# Substitutions in a nanobody against a head vertex assembly chaperone

The target was the head vertex assembly chaperone from an unclassified Ishigurovirus.

Target sequence: MNAAELVKQIDINQKEREKDLPTLSKTLYDQIVKEMLDMEVTSHMVESRDVDNFLFDVGPEVTIGRWDFIRQYLIPEFKKNGFDAKCVYESIEITVNKQLEVMFKWNTN

Starting nanobody, numbered sequentially: QVQLVEYGGGSVQAGGYLRLSCVASGSNFSSYTFGWYRQAPGKERELVASIYVNDYTRYADSVKGRFTISRDNAKNTVYLQMNSLKPEDTAVYYCAAFLLLRGRLEYWGQGTQVTVSS

All the structures and outcomes here were predicted by computation, and none was measured at the bench.

## The central helix, from CDR3 and CDR1

The first mutant was Leu100Val, in CDR3. The leucine rested against target Gln31 and Phe54, and its backbone hydrogen-bonded to target Glu35. The substitution was predicted to leave binding much as it was, so the starting design remained the baseline. Valine kept the backbone bond and the contact with target Gln31, while exchanging target Phe54 for Leu28, apparently an even trade of hydrophobic neighbours.

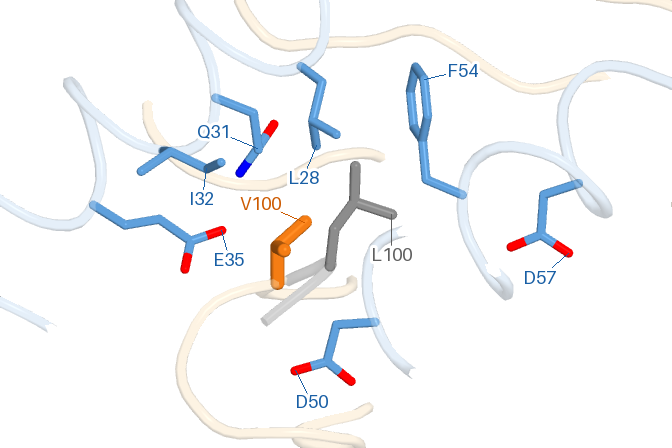
Leu100Val, with the old side chain gray, the new one orange, and target residues including Leu28, Gln31, Glu35 and Phe54 blue. Throughout, dashed lines are the polar contacts of just the one model drawn; only those that persist from model to model count as bonds in the text.

Ser30Val replaced a CDR1 serine that hydrogen-bonded to target Lys34. Computed binding seemed level with the baseline, and the serine stayed. Valine only grazed the lysine, and some CDR3 contacts rearranged. The lost bond was probably worth little, as is common where water competes for polar groups.

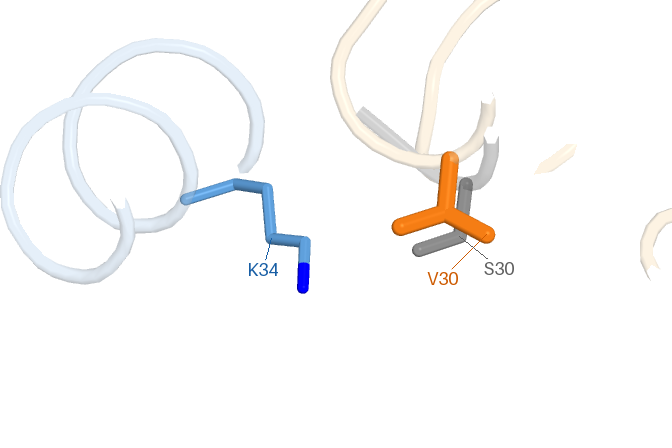
Ser30Val beside target Lys34.

## The CDR2 face

Tyr56Lys changed a CDR2 tyrosine that lay across target Thr23, Leu24 and Thr27. Taken on its own, it appeared to disfavor predicted binding strongly, and it was dropped. The mutant could not be placed reliably on the target, so I had no new contacts to read. A flexible, charged lysine was presumably a poor substitute for a broad ring on this uncharged stretch of helix.

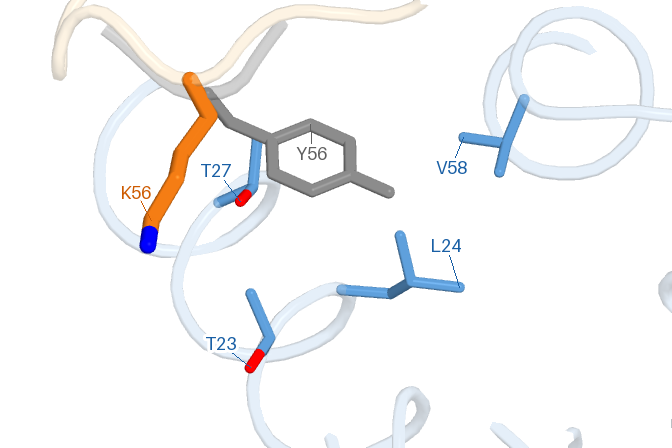
Tyr56Lys laid onto the earlier design's pose, with target Thr23, Leu24, Thr27 and Val58.

Arg58Leu removed an arginine that formed a salt bridge with target Glu61, hydrogen-bonded to the backbone of target Asp57 and Val58, and leaned on that valine. With leucine, the nanobody was expected to bind about as tightly, and the baseline stood. Of those contacts, only the packing against target Val58 survived, while CDR3 shifted some of its own. The polar interactions may have done little more than repay the cost of shedding water.

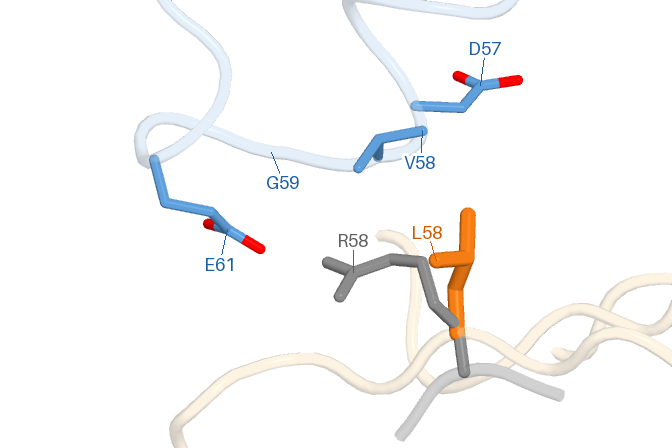
Arg58Leu near target Asp57, Val58, Gly59 and Glu61.

Val53Leu lengthened a side chain seated against target Asp30 and Gln31. Its modelled effect was to weaken binding greatly, so valine was retained. No dependable bound arrangement emerged. Since both residues are hydrophobic, I suspected shape: there may have been too little room against the helix for leucine's longer reach.

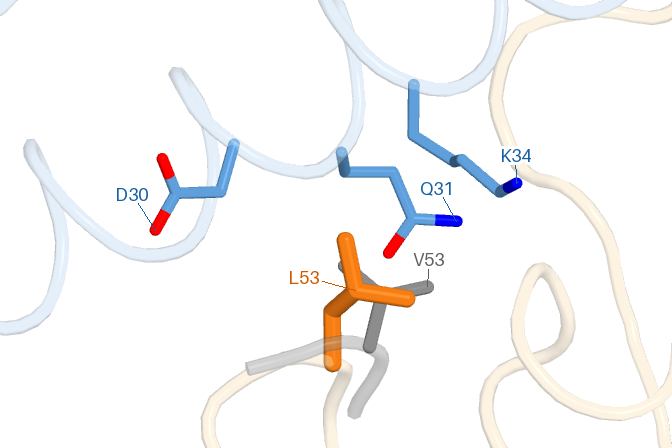
Val53Leu with target Asp30, Gln31 and Lys34.

## CDR3 and the acidic surface

Leu99Phe and Arg102Val came together in CDR3, where the leucine touched target Glu35 and the arginine lay against target Met39 and His44. Predicted binding strength was lower than for the baseline, and neither was kept. The mutant's position on the target was uncertain, so contacts could not explain the loss, nor could I assign it to either substitution.

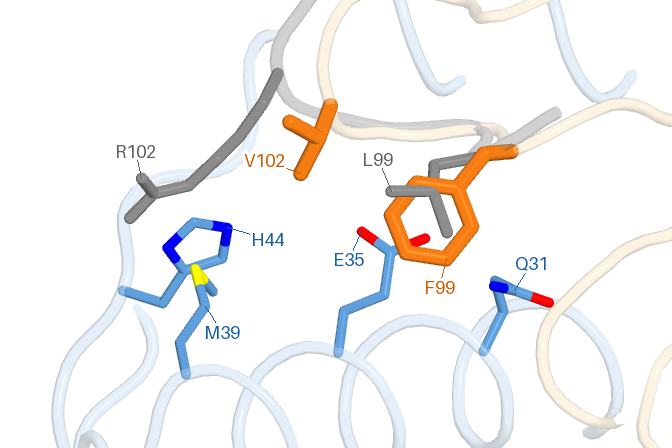
Leu99Phe and Arg102Val with target Gln31, Glu35, Met39 and His44.

Phe98Trp enlarged a CDR3 residue that had no consistent contact with the target. By itself, it appeared to favor binding in the prediction, and this mutant became the baseline. The tryptophan merely brushed target Asp57, too little to explain the gain. The larger ring may instead have supported the loop in a suitable conformation.

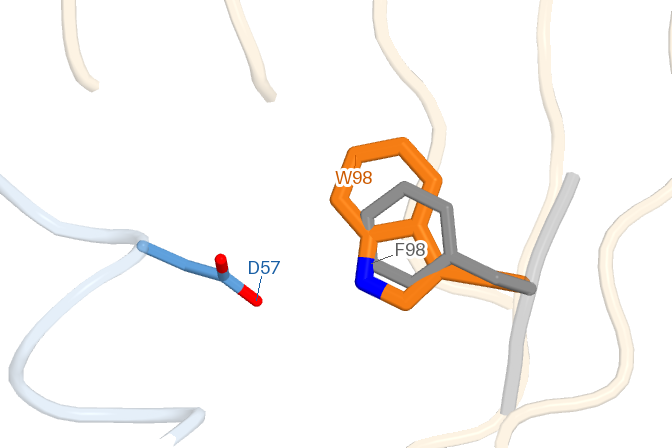
Phe98Trp near target Asp57.

Back in CDR2, Asn54Asp altered an asparagine that hydrogen-bonded to target Thr27 and sat against both it and target Asp30. With aspartate, the nanobody was expected to bind less tightly, so asparagine stayed. Those contacts persisted, but a negative charge now lay close to target Asp30. With the shape almost unchanged, repulsion was the likeliest cause, although binder Arg102 also lost touch with target Met39.

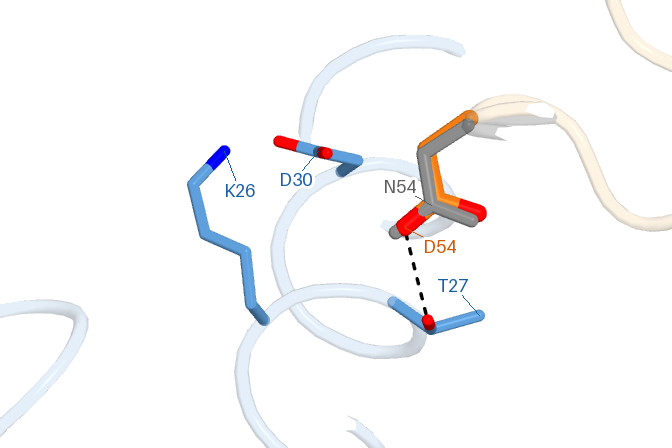
Asn54Asp with target Lys26, Thr27 and Asp30.

Asn28Leu in CDR1 was paired with Arg102Glu in CDR3. The asparagine had only skimmed target Asp38, while the arginine rested on target Met39. Together they left computed binding about where it was, and neither was adopted. Each new side chain made only glancing contact with the same partner. Elsewhere, binder Arg58 gained a salt bridge to target Asp20 and binder Leu100 reached target Ile32. Neither replaced side chain looked essential, though opposing effects could have cancelled.

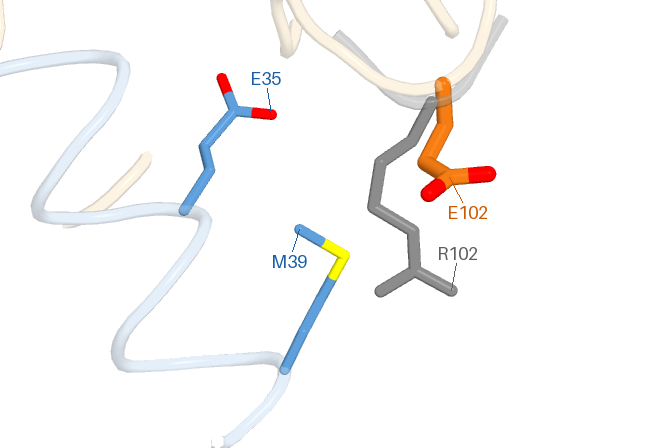
Arg102Glu with target Glu35 and Met39.

The next mutant combined Leu100Val with Arg102Gly. The leucine contacted target Gln31 and Phe54, with a backbone bond to target Glu35, and the arginine still lay on target Met39. Modelled binding seemed stronger than for the baseline, and both substitutions were carried forward.

Valine again swapped target Phe54 for Leu28. The backbones of binder Gly102 and Gly103 now hydrogen-bonded to target Asp50, and binder Arg104 settled against target Asp57. Glycine's flexibility plausibly let the loop turn its amides toward the carboxylate. Leu100Val had been neutral in the starting design, but Arg102Gly was never tried alone, so the gain may have needed both.

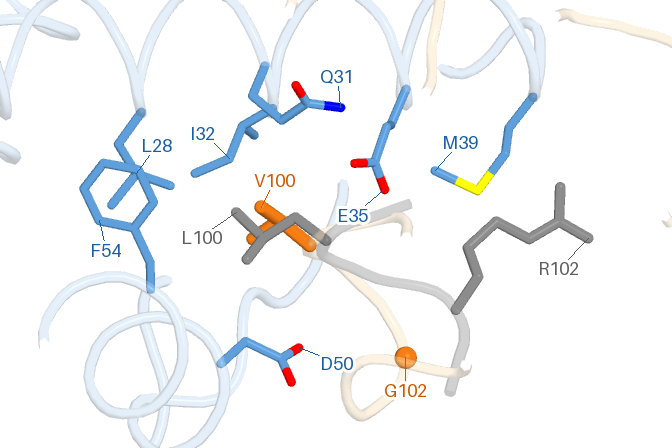
Leu100Val and Arg102Gly among target residues including Leu28, Gln31, Glu35, Met39, Asp50 and Phe54.

## Around target Gln31, Asp38 and Asp57

Ser31Ile changed a CDR1 serine that hydrogen-bonded to target Asp38, touched target Lys34 and made a backbone bond to target Gln31. On its own, it appeared neutral for predicted binding and was not kept. Isoleucine preserved the backbone bond and lay against target Lys34 and Asp38, perhaps making up in packing for the missing hydroxyl. Nearby, target Asp30 gained contact with binder Val53 but lost its hydrogen bond to binder Asn54.

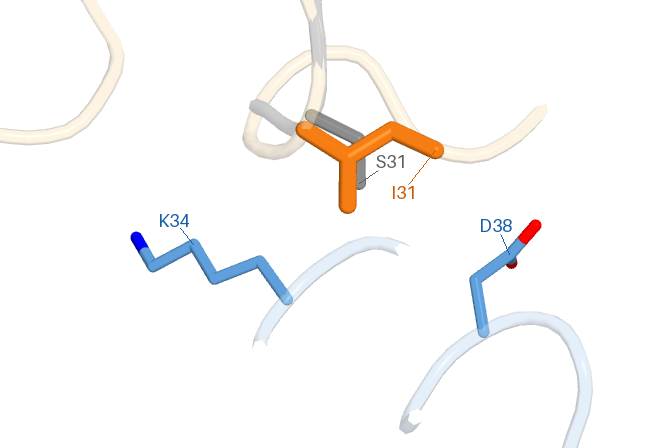
Ser31Ile with target Lys34 and Asp38.

Gly103Trp and Arg104Ser changed adjacent CDR3 residues: the glycine whose backbone bonded to target Asp50, and the arginine that lay against target Asp57 in a salt bridge. With the pair, the nanobody was expected to bind less tightly, and the baseline stood. Neither new residue held a stable contact with the target. Releasing both aspartates probably caused the loss, though I could not divide it between the substitutions.

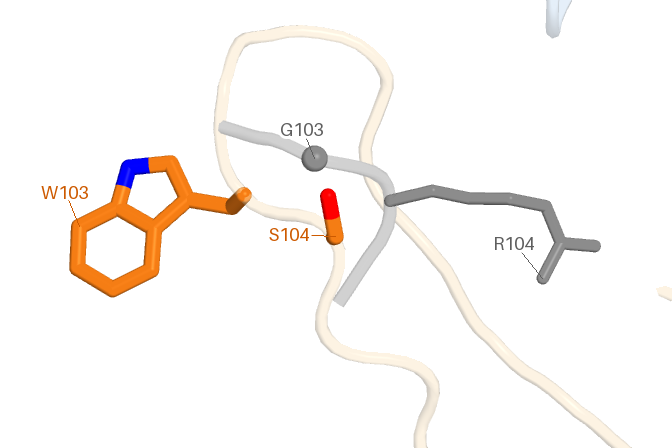
Gly103Trp and Arg104Ser, with the old binder laid onto the new pose and no target residue close enough to draw.

Ser31Asn returned to the serine that met target Gln31, Lys34 and Asp38. The predicted effect was to weaken binding sharply, so serine remained. There was no trustworthy complex to inspect, and the cause stayed unclear. Because isoleucine had been tolerated, neither bulk nor loss of the hydroxyl sufficed as an explanation. Possibly the amide could not find suitable hydrogen-bonding partners.

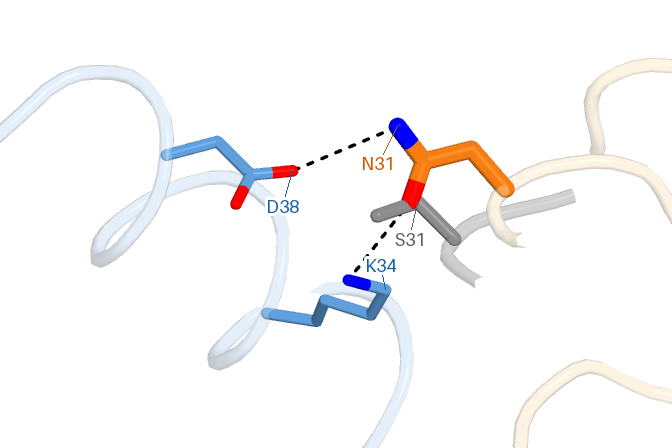
Ser31Asn with target Lys34 and Asp38.

Thr33Lys put a long, positive side chain in place of a CDR1 threonine that hydrogen-bonded to target Gln31. Computed binding strength fell below the baseline's, and the mutant was set aside. Lysine formed a salt bridge with target Asp57, but binder Arg104 lost both its bridge and its packing there. The new ion pair seemed merely to displace an existing one, while giving up the contact with target Gln31.

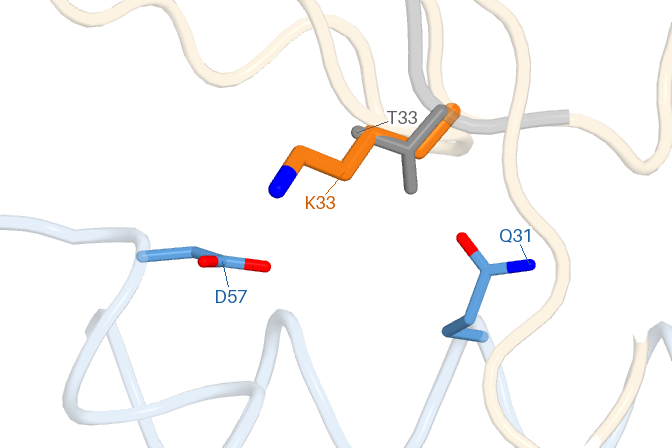
Thr33Lys with target Gln31 and Asp57.

Trp98Phe restored the original CDR3 residue in place of the tryptophan that grazed target Asp57. Taken alone, it appeared to disfavor modelled binding heavily, so tryptophan stayed. Phenylalanine made no lasting target contact. Binder Gly102 also lost its bond to target Asp50, and binder Arg58 its bridge to target Glu61. These indirect losses fitted the idea that tryptophan helped organize the binding surface.

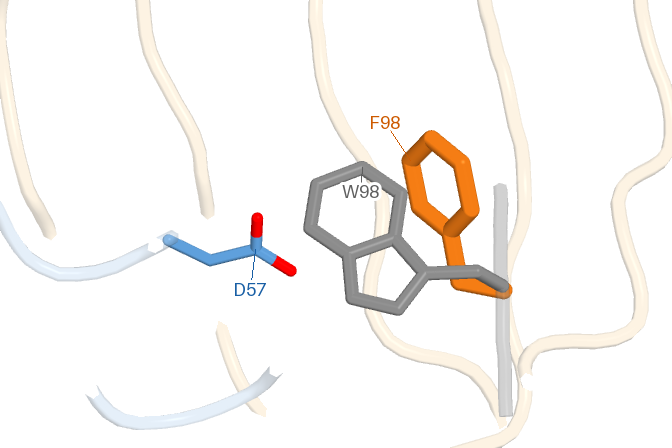
Trp98Phe near target Asp57.

Thr33Val exchanged the threonine hydrogen-bonded to target Gln31 for a residue of nearly the same shape, with a methyl in place of the hydroxyl. With valine, the nanobody was expected to bind more tightly, and it became the baseline. Valine nestled against target Gln31, while binder Tyr52 gained contact with target Val58 and binder Val53 with target Asp30. A compact nonpolar group was probably cheaper to bury here, even beside a polar partner.

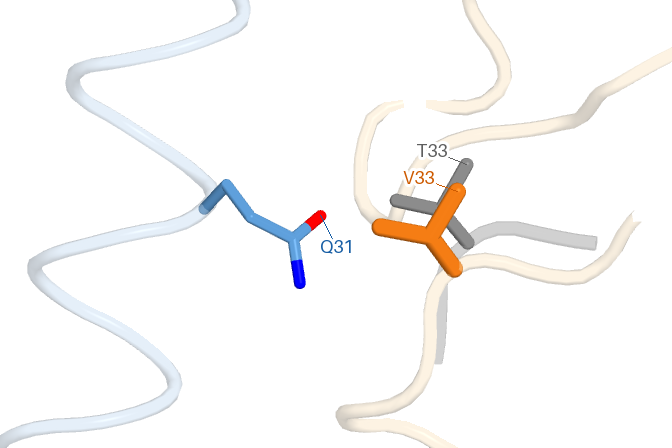
Thr33Val beside target Gln31.

## CDR2 against target Gln31 and Val58

Val53Thr was combined with Arg58Trp. The valine touched target Asp30, Gln31 and Lys34, with a backbone bond to that glutamine. The arginine lay on target Val58, bonded to its backbone and paired with target Glu61. The two substitutions were predicted to leave binding essentially unchanged, and the baseline was retained.

Threonine added a hydrogen bond to target Gln31 but lost contact with target Asp30. Tryptophan rested on target Val58 and bonded to the backbone there and at target Asp57, without the salt bridge. Binder Tyr52 and Tyr56 gained packing, whereas the CDR3 glycines let go of target Asp50, so gains and losses may have balanced.

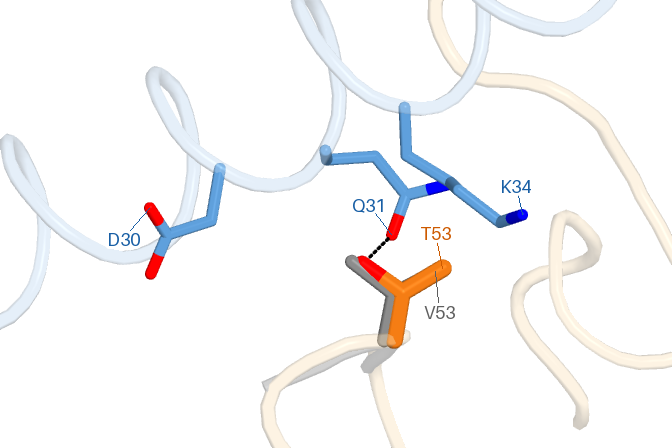
Val53Thr with target Asp30, Gln31 and Lys34.

## The whole interface

The best design carried Thr33Val, Phe98Trp, Leu100Val and Arg102Gly. It was predicted to bind far better than the starting nanobody, with a confidently modelled interface.

Final sequence: QVQLVEYGGGSVQAGGYLRLSCVASGSNFSSYVFGWYRQAPGKERELVASIYVNDYTRYADSVKGRFTISRDNAKNTVYLQMNSLKPEDTAVYYCAAWLVLGGRLEYWGQGTQVTVSS

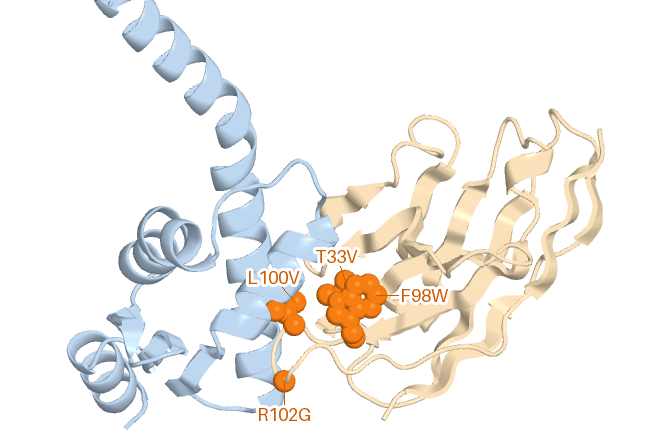
The final complex, with the target pale blue, the binder pale orange and side chains that differ from the start as orange spheres.

Along the target's helical surface from Thr23 to Asp38, the predictions favored aromatic cover from binder Tyr56, alongside the unvaried Tyr52, and compact branched side chains at binder positions 33 and 53. They preferred neutral asparagine to aspartate at binder position 54, and accepted serine or isoleucine at 31.

In CDR3, they favored tryptophan at 98, probably as structural support, with aliphatic residues at 99 to 101 lying around target Glu35. The preferred loop offered the backbones of Gly102 and Gly103 to target Asp50, and the charge of Arg104 to target Asp57. Outside that loop, binder positions 30 and 58 were more forgiving than their polar contacts suggested.

On the binder, the predictions argued against lysine at 33 or 56, leucine at 53, asparagine at 31 and a negative charge beside target Asp30. They also disfavored Leu99Phe with Arg102Val, and Gly103Trp with Arg104Ser, the pair that cost those positions their hold on the target's aspartates.